Side-chain replacements in a minibinder against a Clostridiaceae phosphoesterase

The target is a phosphoesterase from Clostridiaceae.

Target sequence: MLIAVVSDTHRRTTSIKQAIAIIGKAKPDKVIHLGDNMDDADLMEAMLGMEVITVPGNCDYSAEKDFKVIEAGHLKIFATHGHAYGVKRGLHELAKAAKDKGCHIALYGHTHIASEDSSDGILTFNPGSAAEPRGGQKPTIGFVEIRGNKTGFRFAGIDAGR

Starting binder sequence: QRDFTDEEVVEMFERFKKWAVESRIEVSKKSENMIIQFLAETASPKLAEKLKKEFKKFVKELKKLLQ

The structures and changes in binding described here all come from prediction, and none from measurement.

1. The first round pairs F16Y in the binder's first helix with E41Y in its second, and predicted binding is about the same. Y16 rests against target A46 as the phenylalanine does. Y41 trades a backbone hydrogen bond with target K17 for packing against T13, T14 and K17, and binder F4 and F38 also extend their contacts. The extra packing brings no net benefit, so the starting design remains the baseline.

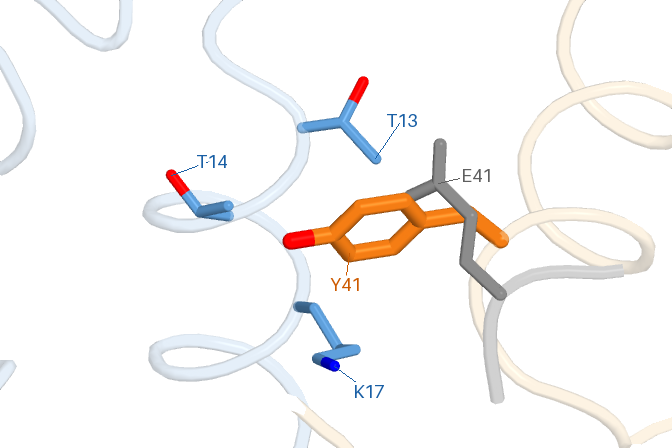
E41Y beside target T13, T14 and K17, with the old side chain in gray, the new one in orange and target residues in blue. Each close-up shows one of several predicted models, with close polar atoms joined by dashes; the discussion ignores those that don't recur across predictions.

2. With S31L, in the second helix, predicted binding is much stronger. The serine only grazes target D42, whereas the leucine lies against it. Binder F16 also gains target M47, and binder F38 gains target I20 and L43. The larger, nonpolar side chain probably fills spare room and helps seat the binder on the hydrophobic surface nearby. S31L enters the baseline.

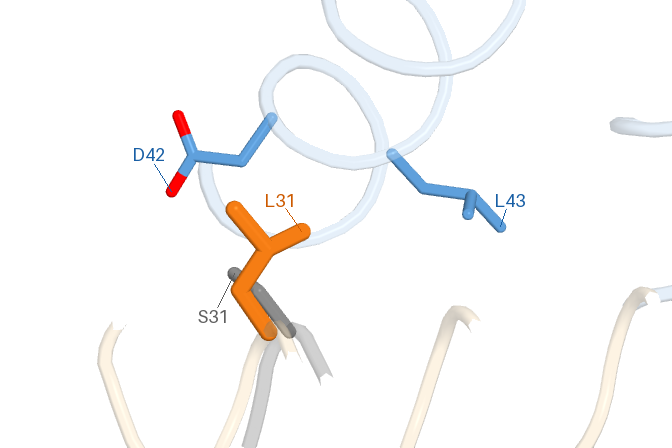
S31L with target D42 and L43.

3. The replacement I35M, one turn along the same helix, makes predicted binding much weaker. Isoleucine spans target A46 and M47, while methionine keeps only M47. New contacts elsewhere, including binder W19 with target A46, do not compensate. Both side chains are hydrophobic, so the compact, branched shape of isoleucine seems to be what suits this site. I35 stays.

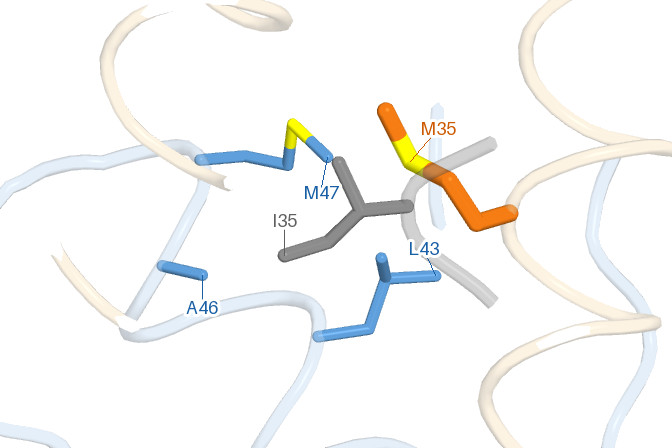
I35M next to target L43, A46 and M47.

4. Predicted binding is weaker with F16E. The glutamate still meets target A46 but loses the ring's contact with M47, and placing a carboxylate against these nonpolar side chains probably carries a desolvation cost. A salt bridge from binder D3 to target K17 and a hydrogen bond from binder Q37 to target T13 appear without making up the difference. The baseline keeps F16.

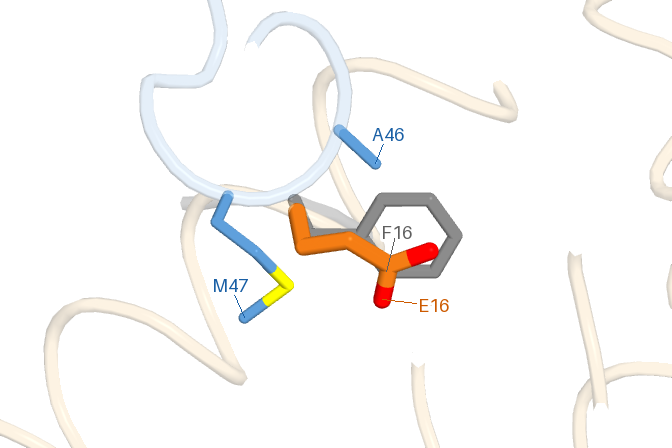
F16E facing target A46 and M47.

5. This round tries F38D in the second helix, and predicted binding is much weaker. In the baseline, the ring lies across target K17, I20, L43 and M47. The variant cannot be placed reliably on the target, so its contacts are unknown, but a short, charged side chain is presumably a poor cover for so hydrophobic a patch. F38 is retained.

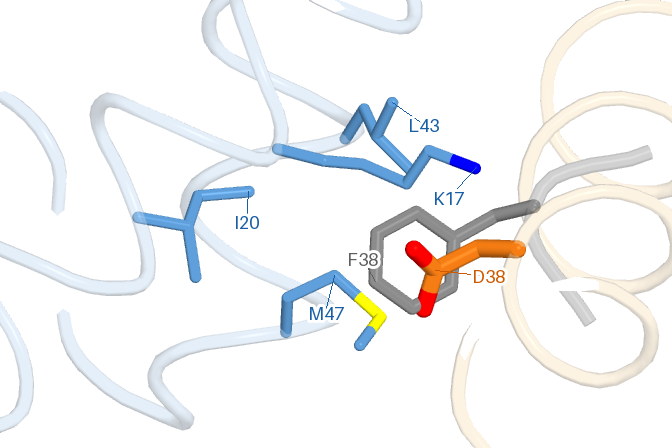
The site of F38D, with target K17, I20, L43 and M47.

6. Together, M34Y and I35Q in the second helix give much weaker predicted binding. Y34 keeps the methionine's contacts with target D39 and L43 and adds D42. Q35, however, only skims target A46 and M47, and binder F16 loses M47 as well. The polar glutamine is the likelier cause, given how sensitive position 35 is in round 3, though the pair does not separate the two effects. Neither is kept.

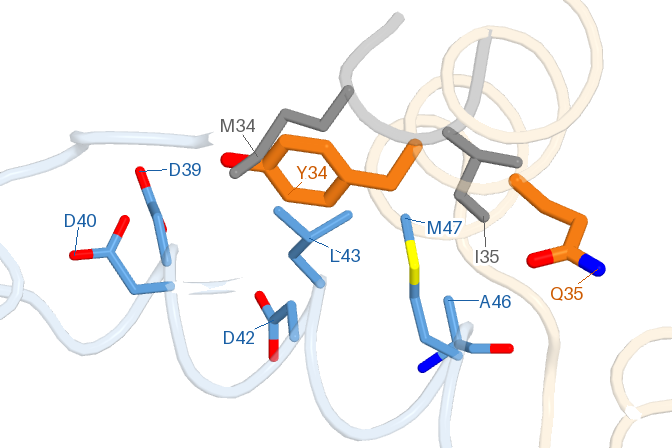
M34Y and I35Q among target D39, D40, D42, L43, A46 and M47.

7. E41Q leaves predicted binding essentially unchanged. The baseline glutamate hardly reaches target T13 and K17, whereas glutamine sits against T13 and makes a backbone hydrogen bond with K17. Binder D3 and F4 also pick up target K17, while binder I35 loses target A46. These shifts may be minor or may offset each other, and E41 stays.

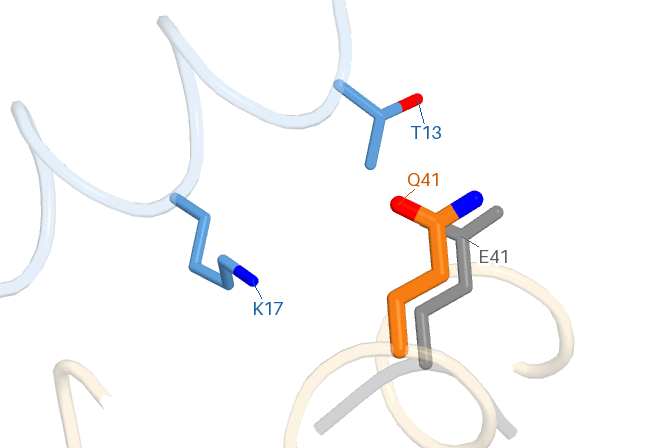
E41Q alongside target T13 and K17.

8. After M12F, in the first helix, predicted binding is much weaker. The methionine touches target M47, but the phenylalanine goes to target I20, which binder F38 then loses. The rigid ring may be crowding F38 where a flexible chain fits alongside it. Added contacts from binder F4 and W19 do not rescue the variant, and M12 remains.

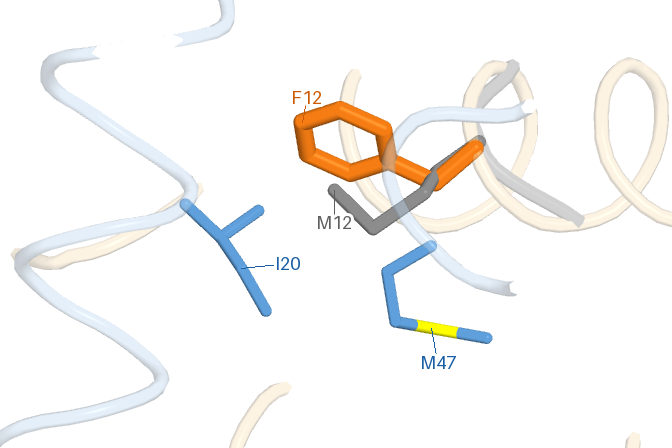
M12F with target I20 and M47.

9. Combining F4Y, in the binder's N-terminal loop, with F38I makes predicted binding much weaker. Y4 hydrogen-bonds to the backbone of target K17 and A21 and lies against both, but gives up I20. I38 keeps target L43 and M47 and adds T13, losing K17 and I20. Binder F16 and I35 both come away from target M47. Poorer coverage of I20 and M47 is a plausible cause, though neither replacement can be blamed alone. Both are dropped.

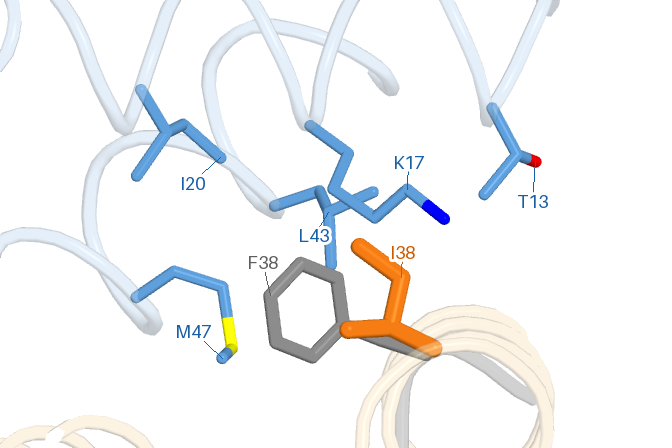
F38I among target T13, K17, I20, L43 and M47.

10. Next is F38W, for which predicted binding is much weaker. Of the target patch formed by K17, I20, L43 and M47, tryptophan holds only M47, and binder T42 loses target K17 too. Being aromatic is evidently not enough, and the indole is probably too bulky to settle where the phenyl ring does. The baseline is unchanged.

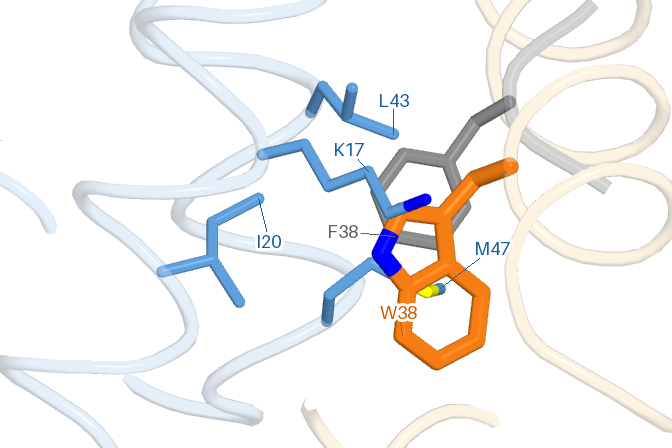
F38W opposite target K17, I20, L43 and M47.

11. L31P and F38Y come together, and predicted binding is much weaker. No dependable model of the complex emerges, so the fate of the baseline contacts with target D42 and the hydrophobic patch is unclear. Proline may distort the second helix, and the tyrosine hydroxyl may be awkward to bury, but neither effect is isolated. L31 and F38 stay.

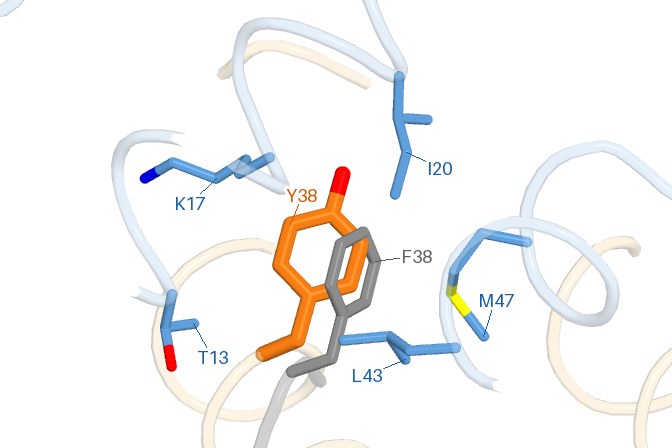
The site of F38Y, with target T13, K17, I20, L43 and M47.

12. For M12I with L31F, predicted binding is much weaker. In the baseline, binder M12 meets target M47 and binder L31 meets target D42, but the variant's placement is too uncertain for a comparison. Branching at position 12 or a bulky ring at 31 could spoil the fit, even though both sites stay hydrophobic. The pair is set aside.

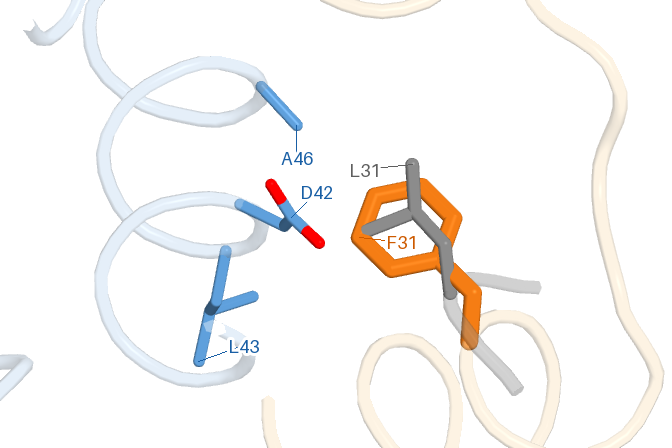
The site of L31F, with target D42, L43 and A46.

13. W19H, in the first helix, makes predicted binding stronger. Tryptophan lies over target E45 and the loop residues G49, M50 and E51. Histidine gives up E51, keeps the rest and adds a hydrogen bond to E45. A smaller, polar ring that can pair with the carboxylate appears to suit this acidic edge better than a broad indole. W19H joins S31L in the baseline.

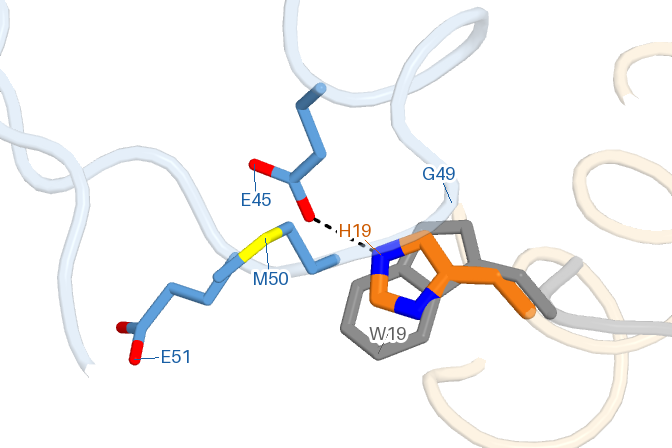
W19H beside target E45, G49, M50 and E51.

14. With Q1S, at the binder's N-terminus, predicted binding holds about level. Neither glutamine nor serine makes a lasting contact with the target, which fits a loose chain end that contributes little. Q1 is left in place.

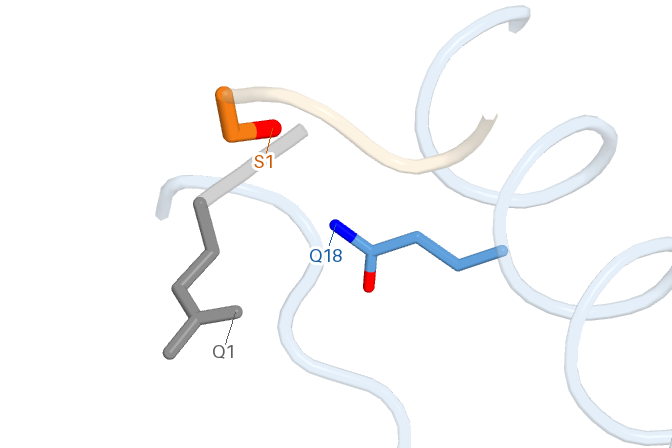
Q1S near target Q18, with the old binder superimposed on the new pose.

15. This round combines I35M with F38V, and predicted binding is weaker. M35 now touches target L43 and A46 but not M47, again failing to span A46 and M47 as isoleucine does. V38 keeps target K17, L43 and M47 but falls short of I20. Binder F16 loses target M47, and binder T42 loses target K17. Looser packing is the likely cause, although the contacts do not explain why the penalty is milder than for I35M alone on the earlier baseline. Neither replacement is carried forward.

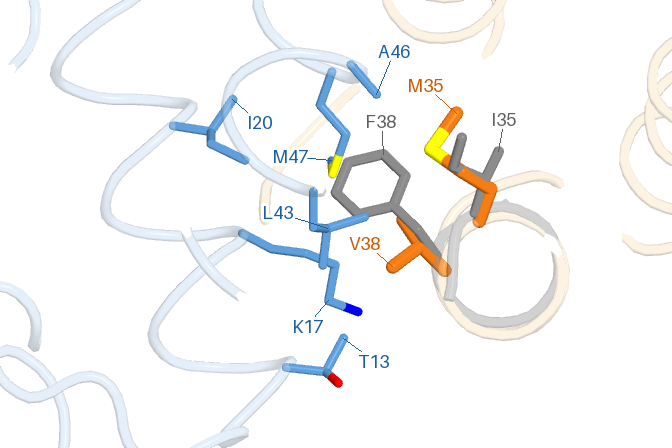
F38V and I35M among target T13, K17, I20, L43, A46 and M47.

16. D3L in the N-terminal loop and F55L in the third helix together give stronger predicted binding. Position 3 exchanges a salt bridge with target R162 for packing against target K17 and Q18, and binder L31 gains target L43. Position 55 has no persistent target contact before or after. Leucine lying along the aliphatic parts of K17 and Q18 is the more direct explanation, but F55L could act through the binder's own fold, so the credit belongs to the pair. Both enter the baseline.

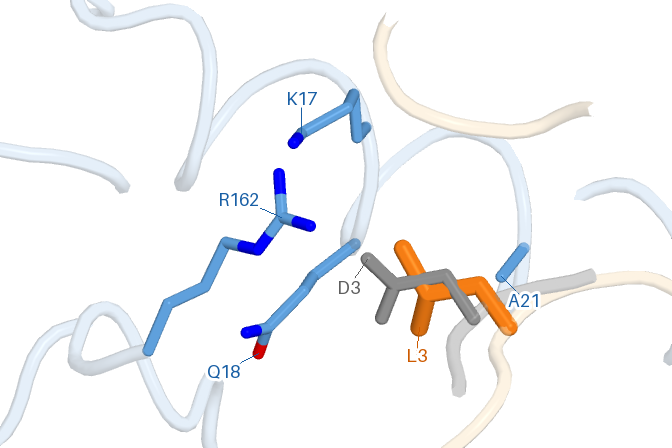
D3L with target K17, Q18, A21 and R162.

The best design overall carries D3L, W19H, S31L and F55L. Its predicted binding is much stronger than that of the starting design, and its interface is modelled with confidence.

Final binder sequence: QRLFTDEEVVEMFERFKKHAVESRIEVSKKLENMIIQFLAETASPKLAEKLKKELKKFVKELKKLLQ

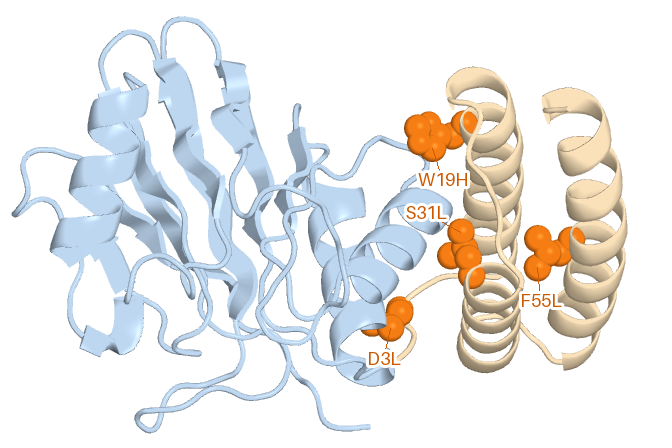
The whole final complex, with the target in pale blue, the binder in pale orange and the side chains that differ from the start as orange spheres.

Against this target, the predictions favor closely fitted nonpolar side chains over the helical surface formed by I20, L43, A46 and M47. On the binder, that means phenylalanine at 38 reaching target K17, I20 and M47, isoleucine at 35 across target A46 and M47, and methionine at 12 against target M47. Position 16 suits an aromatic ring, with tyrosine apparently tolerated in the one pairing tried. Leucine in place of serine at 31, against target D42 and L43, gives the largest predicted gain of any single replacement.

Around that center, the predictions favor histidine at binder position 19, hydrogen-bonded to target E45, and leucine at 3 against target K17 and Q18, at least in company with L55. In the final model, binder F4 covers target I20 and A21, binder M34 lies on target D39 and L43, and binder K30 forms a salt bridge with target D39 despite the nearby positive charge of target R11, though none of these is varied alone. Binder E41 and T42 both meet target K17. The replacements tried at binder positions 1 and 41 make little predicted difference.

The predictions argue against acidic side chains at binder positions 16 and 38, and against assuming that one hydrophobic residue can stand in for another, since M12F, I35M and F38W each make predicted binding much weaker. Glutamine at 35 and proline or phenylalanine at 31 also look unfavorable, on the less certain evidence of paired replacements. At the center of this interface, a side chain appears to need a matching size and shape as much as nonpolar character.